Side-chain replacements in a nanobody against an archaeal DUF5615 protein

Target, a DUF5615 domain-containing protein from Archaea (possibly a single domain of it): MKFLLDANLPYSSADIFKNFNHKTEHSRKIGLGKVTDKEIIKYAIKNNQILVTKDLGFGDIRKYPIKEHKGIIILRVPFYYVAKQINEVLFNFLESIKKRKIEIENSLTIIEINKFRIRK

Starting binder, a 121-residue nanobody: QVQLQESGGGLEQPGGSLRLSCATSGVTGRIVTIGWYRQAPGKQRELVATFDDEGFTDYADFVEGRFTISRDNAKNTVYLQMNGLRPEDTAVYYCHAVVEGRRTGEYYHYWGQGTQVTVSS

Backbone model:
Amino acid sequence: MKFLLDANLPYSSADIFKNFNHKTEHSRKIGLGKVTDKEIIKYAIKNNQILVTKDLGFGDIRKYPIKEHKGIIILRVPFYYVAKQINEVLFNFLESIKKRKIEIENSLTIIEINKFRIRK
Amino acid sequence: QVQLQESGGGLEQPGGSLRLSCATSGVTGRIVTIGWYRQAPGKQRELVATFDDEGFTDYADFVEGRFTISRDNAKNTVYLQMNGLRPEDTAVYYCHAVVEGRRTGEYYHYWGQGTQVTVSS
Repeated sequence: MKFLLDANLPYSSADIFKNFNHKTEHSRKIGLGKVTDKEIIKYAIKNNQILVTKDLGFGDIRKYPIKEHKGIIILRVPFYYVAKQINEVLFNFLESIKKRKIEIENSLTIIEINKFRIRK
Repeated sequence: QVQLQESGGGLEQPGGSLRLSCATSGVTGRIVTIGWYRQAPGKQRELVATFDDEGFTDYADFVEGRFTISRDNAKNTVYLQMNGLRPEDTAVYYCHAVVEGRRTGEYYHYWGQGTQVTVSS
């Protein structure tokens, strides 16, 4: 799968996705660190990428209809989590979907510390 | 409340055997995946063996046929039989489960507290 990490995620989070054999870009490394929410999701759609973000605003399905994107993952963790804790949550999520082959493309996924929910 | 309780760890000699147990309780949803991970000091937690909801098993390459995962549904317990132990198997072994909740698309992960396995050199 292909992922685009929003600017609010650690650079090191890209390595977590790459270790699961996913093609991954970080928005700050490709010059998209200061773009609008509409610009970042438009780029992800054009490049067949699942957007990964901590911005809860992307969860508004009236604003971002599920049929119009390739997937959005929202990470809902405490604001004080640092890269290590964020990456552990991401590792646990990616491991869980790999084993069951849970489909996250063309969906809205909300990841919490011990729980995730997929809406299609 | 879901609980995963590991037991059966300990100190063993190279070539020896241990049997780990993971007792599950409080599960109200369907267990999608259950299995074993390990973490040695200074290393990332890594898969050892899993059992899925269709009865298939998956093993990490380093297991090399030495470990066997099994399940006793009547006792709500998953086992890891560890044979041919090596010093590099020294780690804390964790039980891990993925449970599908009552709503489709809702998933929970649970980790046990871990059990120490030490293989002397």

The site combined a target helix bearing Asn92, Glu95, Ser96, Lys99 and Arg100 with neighbouring Ile102 and the stretch from Asn114 to Ile118, most of it a strand. The binder's CDR3 ran along that strand, while CDR1, CDR2 and part of the framework faced the helix. Numbering is sequential along each chain and follows no antibody scheme. All structures and outcomes here were computed, and none came from an experiment.

1. The first variant had leucine in place of Val98, a CDR3 residue that rested against target Ser96. What followed was a large enhancement of predicted binding, and this became the running best. Leu98 kept Ser96 and also reached target Phe116, so the longer side chain probably filled space between helix and strand.

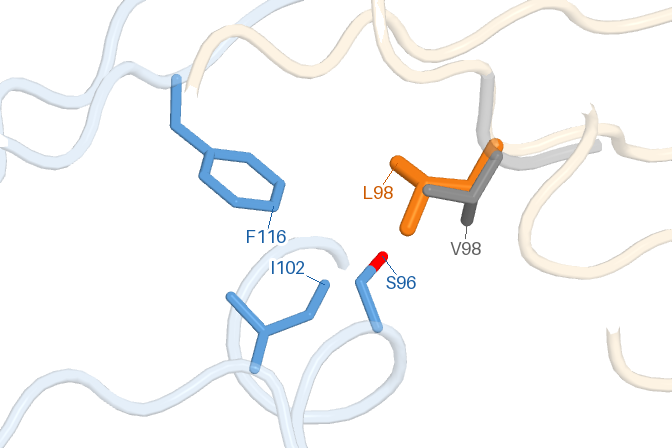
Leucine in place of Val98 beside target Ser96, Ile102 and Phe116, with the old side chain gray, the new one orange and target residues blue. Dashes in these pictures mark polar contacts in a single prediction; the text counts only contacts that most of the models share.

2. Arginine went in place of CDR3 Tyr108, which lay against target Lys115. Carrying it, the binder was predicted to bind like the running best, which stayed. Arg108 still lay along Lys115 despite their like charges, suggesting a tolerant position.

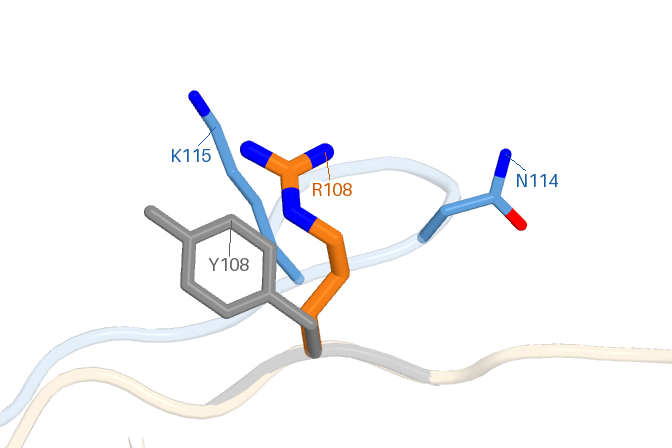
Arginine in place of Tyr108, with target Asn114 and Lys115.

3. Phenylalanine went in place of Leu98, which touched target Ser96 and Phe116. With it, modelled binding weakened, and leucine stayed. The ring added target Arg100 and Ile102, but the binder's Asp52, Asp58 and His109 each lost some packing. Its bulk may have unsettled the surrounding fit.

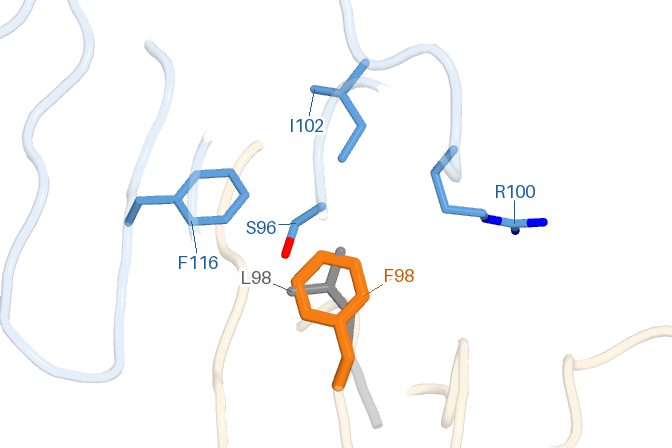
Phenylalanine in place of Leu98, with target Ser96, Arg100, Ile102 and Phe116.

4. The binder was changed by tyrosine in place of Leu98, at the same spot between target Ser96 and Phe116. A severe predicted impairment followed, and the variant was dropped. No reliable complex emerged. Plausibly, a hydroxyl added a hard-to-bury polar group to an already oversized ring.

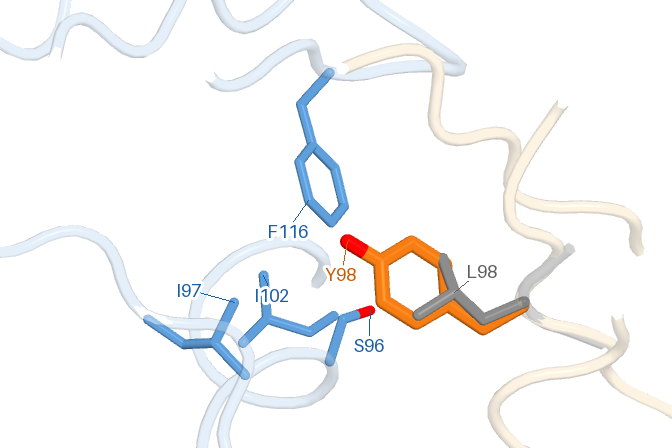
Tyrosine in place of Leu98, laid onto the earlier pose, with target Ser96, Ile102 and Phe116.

5. Three CDR3 replacements came together: glutamate in place of Leu98, arginine in place of Glu106 and asparagine in place of His109. Leu98 touched target Ser96 and Phe116, Glu106 touched Arg117, and His109 touched Asn92 and paired backbones with Asn114. This binder was expected to bind far worse than the running best and was set aside. Its placement was uncertain. Burying an acid at 98 or adding positive charge beside a basic strand could each have hurt, but neither was isolated.

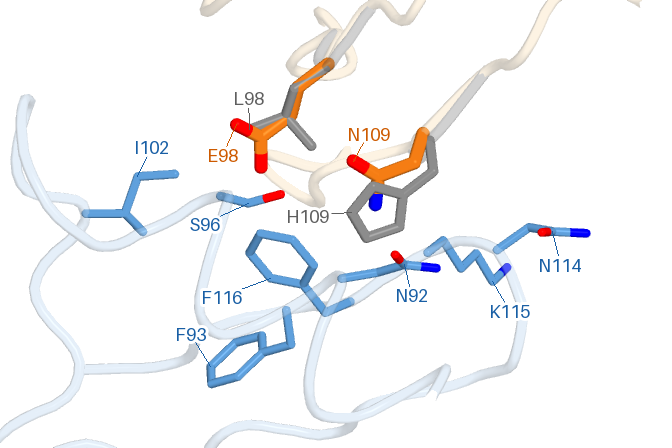
Glutamate in place of Leu98 and asparagine in place of His109, laid onto the earlier pose, with target Asn92, Ser96, Asn114 and Phe116.

6. Leucine went in place of CDR3 Tyr107, which covered target Ile102, Phe116 and Ile118 and hydrogen-bonded to the Phe116 backbone. With leucine, predicted binding weakened sharply, so tyrosine stayed. The binder found no dependable position, perhaps because leucine fitted this hydrophobic patch poorly.

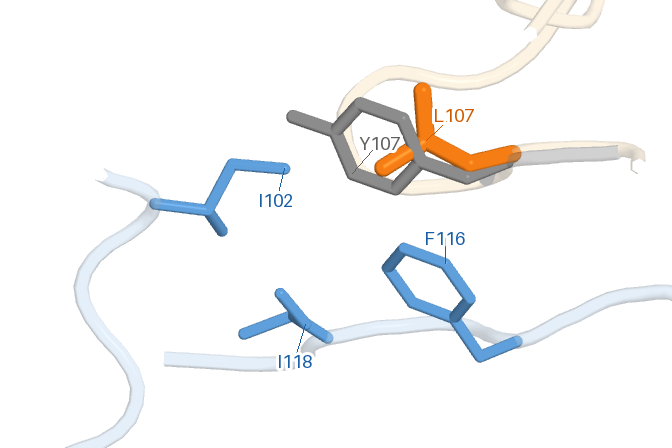
Leucine in place of Tyr107, with target Ile102, Phe116 and Ile118.

7. CDR2 received tryptophan in place of Glu54, aspartate in place of Phe56 and tryptophan in place of Asp58. Glu54 and Asp58 formed salt bridges with target Arg100 and Lys99 respectively, while Phe56 had no lasting contact. No net effect on computed binding followed, and none was kept. The tryptophans lay against the same basic residues, and binder Leu47 met target Glu95 and Lys99. Packing may have offset the lost charge pairs.

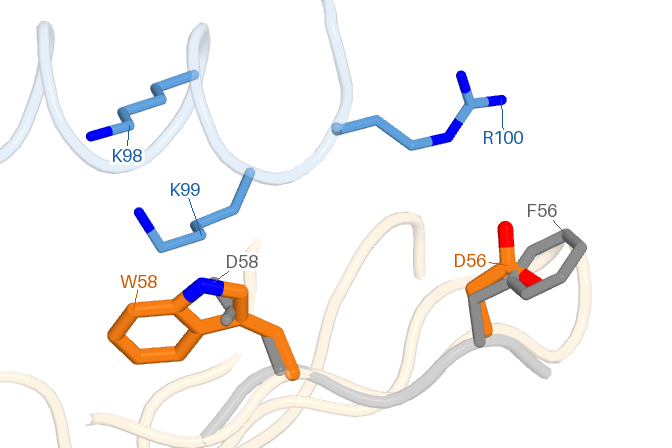
Aspartate in place of Phe56 and tryptophan in place of Asp58, with target Lys98, Lys99 and Arg100.

8. This variant had valine in place of Asp52, valine in place of Leu98 and isoleucine in place of Tyr107. Asp52 in CDR2 formed a salt bridge with target Arg100, Leu98 touched Ser96 and Phe116, and Tyr107 covered the hydrophobic patch. Carrying all three, the binder was predicted to bind far worse than the running best and was dropped. No trustworthy arrangement was found. Reversing the first replacement probably contributed, though the shares could not be separated.

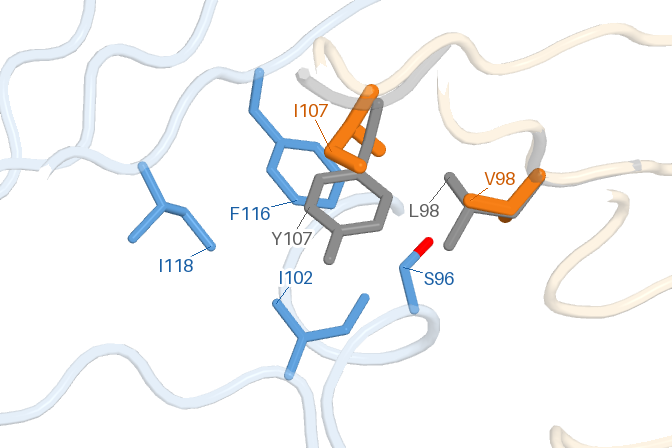
Valine in place of Leu98 and isoleucine in place of Tyr107, laid onto the earlier pose, with target Ser96, Ile102, Phe116 and Ile118.

9. Aspartate went in place of CDR1 Thr33, which had no steady contact in the running best. With it, modelled binding improved, and the variant became the running best. Asp33 formed a salt bridge with target Lys99, and binder Leu47 also settled against that lysine. An acid likely suited this basic end of the helix.

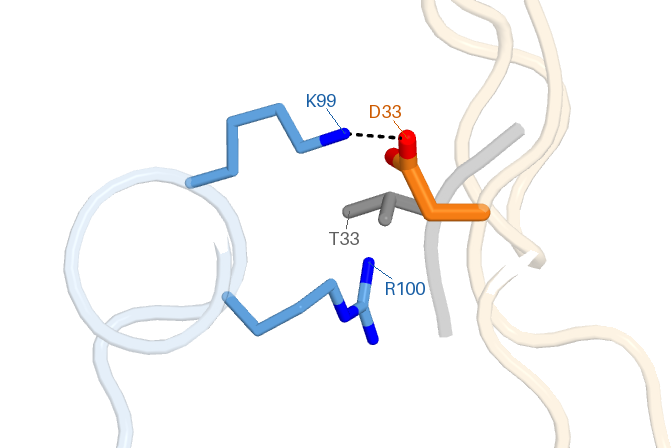
Aspartate in place of Thr33, with target Lys99 and Arg100.

10. The binder was changed by leucine in place of CDR3 Gly105, whose backbone hydrogen-bonded to that of target Ile118. The predicted result was impairment, and glycine stayed. Leu105 kept the bond and touched target Ile118 and Lys120, but binder Thr104 lost its backbone hydrogen bond to target Arg117. The loop may have needed glycine's conformational freedom.

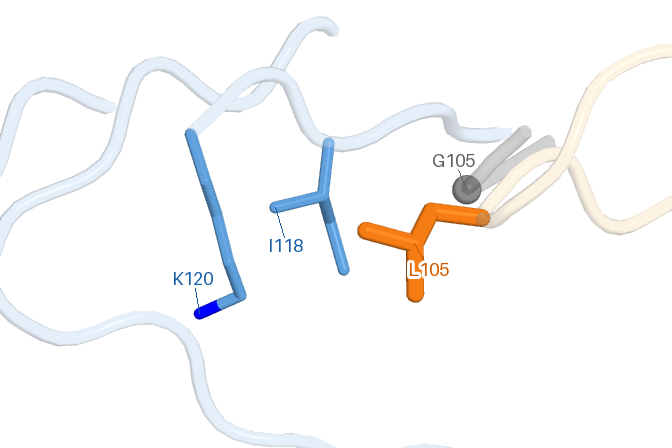
Leucine in place of Gly105, with target Ile118 and Lys120.

11. Leucine went in place of CDR1 Val32, which touched target Arg100 and made a backbone hydrogen bond with it. Carrying it, the binder was expected to bind like the running best, which stayed. Both interactions persisted, Asp33 gained a salt bridge to Arg100, and Leu98 traded target Phe116 for Arg100, apparently an even exchange.

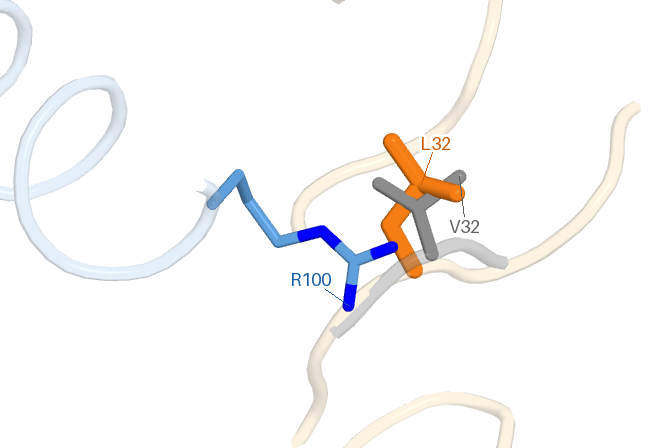
Leucine in place of Val32, with target Arg100.

12. Methionine went in place of Gly105, the backbone partner of target Ile118. With methionine, computed binding weakened, and glycine again stayed. Met105 kept the bond and added packing on Ile118, but binder Arg103 and Thr104 lost their hold on target Arg117. As with leucine, a side chain here seemed to disturb the loop.

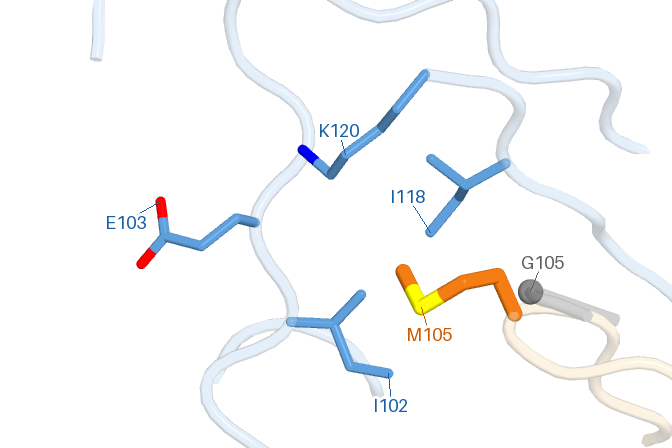
Methionine in place of Gly105, with target Ile102, Ile118 and Lys120.

13. The binder was changed by glutamine in place of Glu106, which formed a salt bridge with target Lys115 and leaned on Arg117. A large predicted impairment followed, so glutamate stayed. Gln106 still touched Arg117, but the bridge vanished, as did the contacts of binder Arg103 and Thr104 with that arginine. Since the two side chains are similar in shape, the missing charge was the likely cause.

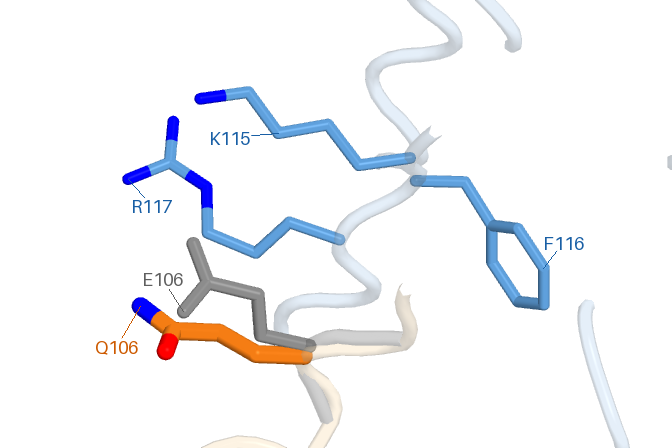
Glutamine in place of Glu106, with target Lys115, Phe116 and Arg117.

14. This variant combined lysine in place of Arg30, leucine in place of Val32 and methionine in place of His109. Arg30 in CDR1 had no steady partner, Val32 held target Arg100, and His109 touched Asn92, Asn114 and Phe116. The binder was predicted to bind better than the running best, and all three were carried forward. Met109 kept histidine's contacts, including the Asn114 backbone bond, and added target Lys115. Framework Gln44 and Trp111 gained hydrogen bonds to target Asn19 and Asn92. Lys30 made no steady contact and Leu32 alone had been neutral, making methionine a plausible but unproven source of the gain.

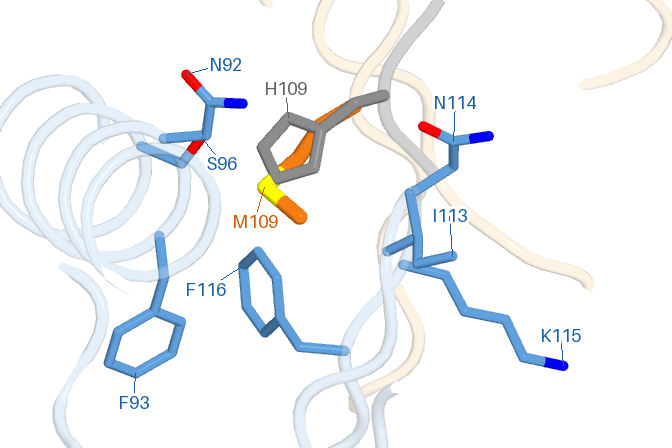
Methionine in place of His109, with target Asn92, Asn114, Lys115 and Phe116.

15. Glutamate went in place of both Asp53 and Arg103, and isoleucine in place of Tyr107. Asp53 in CDR2 formed a salt bridge with target Arg100, Arg103 in CDR3 sat near the like-charged Lys115 and Arg117, and Tyr107 touched Ile102 and Phe116. With these, modelled binding held steady, and none was kept. Glu53 preserved its bridge and Glu103 made one with Arg117, while Ile107 kept Phe116 but lost Ile102. Better charge pairing may have balanced poorer packing.

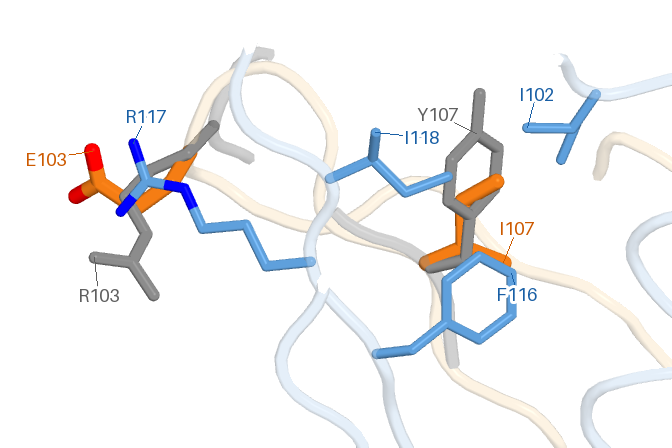
Glutamate in place of Arg103 and isoleucine in place of Tyr107, with target Ile102, Phe116, Arg117 and Ile118.

16. The binder was changed by phenylalanine in place of Tyr107, which lay on target Ile102 and Phe116. No net effect was predicted, and tyrosine stayed. Phe107 made the same contacts, suggesting that the hydroxyl contributed little.

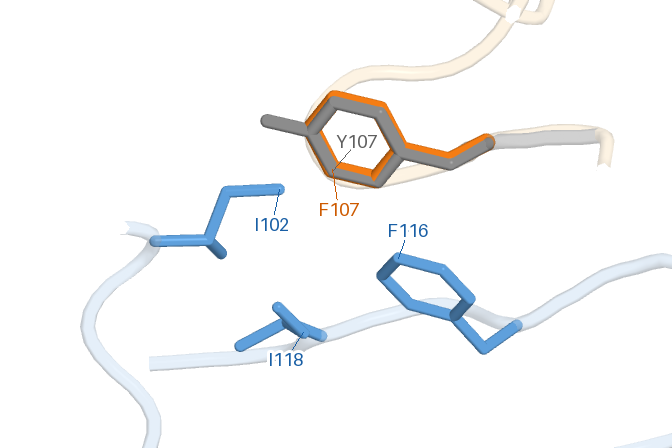
Phenylalanine in place of Tyr107, with target Ile102, Phe116 and Ile118.

17. Isoleucine went in place of CDR3 Thr104, which made a backbone hydrogen bond with target Arg117. Carrying it, the binder was expected to bind like the running best, which stayed. The bond survived, probably because it did not involve the replaced side chain.

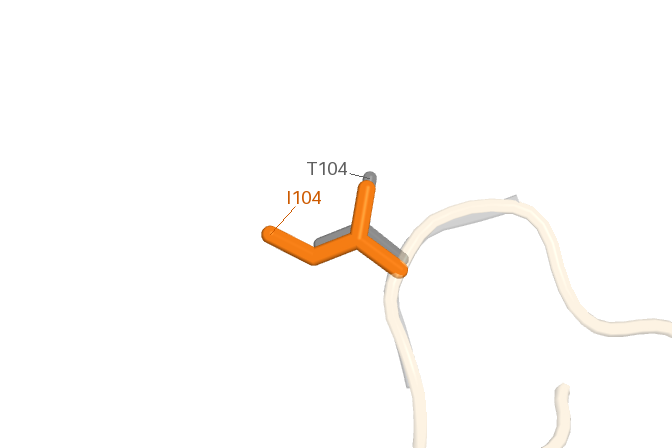
Isoleucine in place of Thr104, with no target residue near enough to be drawn.

The best design overall was variant 14, carrying Lys30, Leu32, Asp33, Leu98 and Met109. Its complex was modelled with confidence, and it was predicted to bind far better than the starting binder.

Final sequence: QVQLQESGGGLEQPGGSLRLSCATSGVTGKILDIGWYRQAPGKQRELVATFDDEGFTDYADFVEGRFTISRDNAKNTVYLQMNGLRPEDTAVYYCHALVEGRRTGEYYMYWGQGTQVTVSS

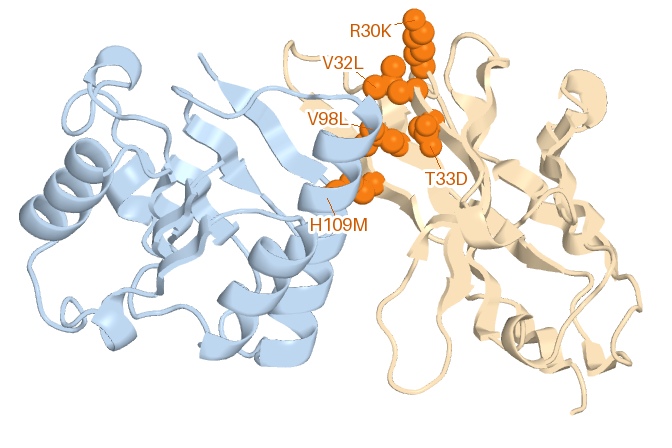
The final complex, with the target pale blue, the binder pale orange and side chains that differ from the start as orange spheres.

The predictions favored a CDR3 whose backbone paired with target Asn114, Phe116 and Ile118 through binder positions 109, 107 and 105. They favored leucine at 98, where valine seemed too short and aromatic rings too bulky, and glycine at 105, even though larger residues touched more of the target. Position 107 suited tyrosine or phenylalanine; leucine fared badly, and isoleucine held level only in one combination. Methionine at 109 belonged to the best design but was never tried alone.

The predictions also favored acids facing the target's basic residues, particularly Asp33 opposite Lys99 and Glu106 near Lys115 and Arg117, although the Glu106 salt bridge did not appear in every model. Positions 32, 104 and 108 tolerated the replacements tried. The changes to avoid were rings at 98, bulk at 105, leucine at 107 and loss of the negative charge at 106.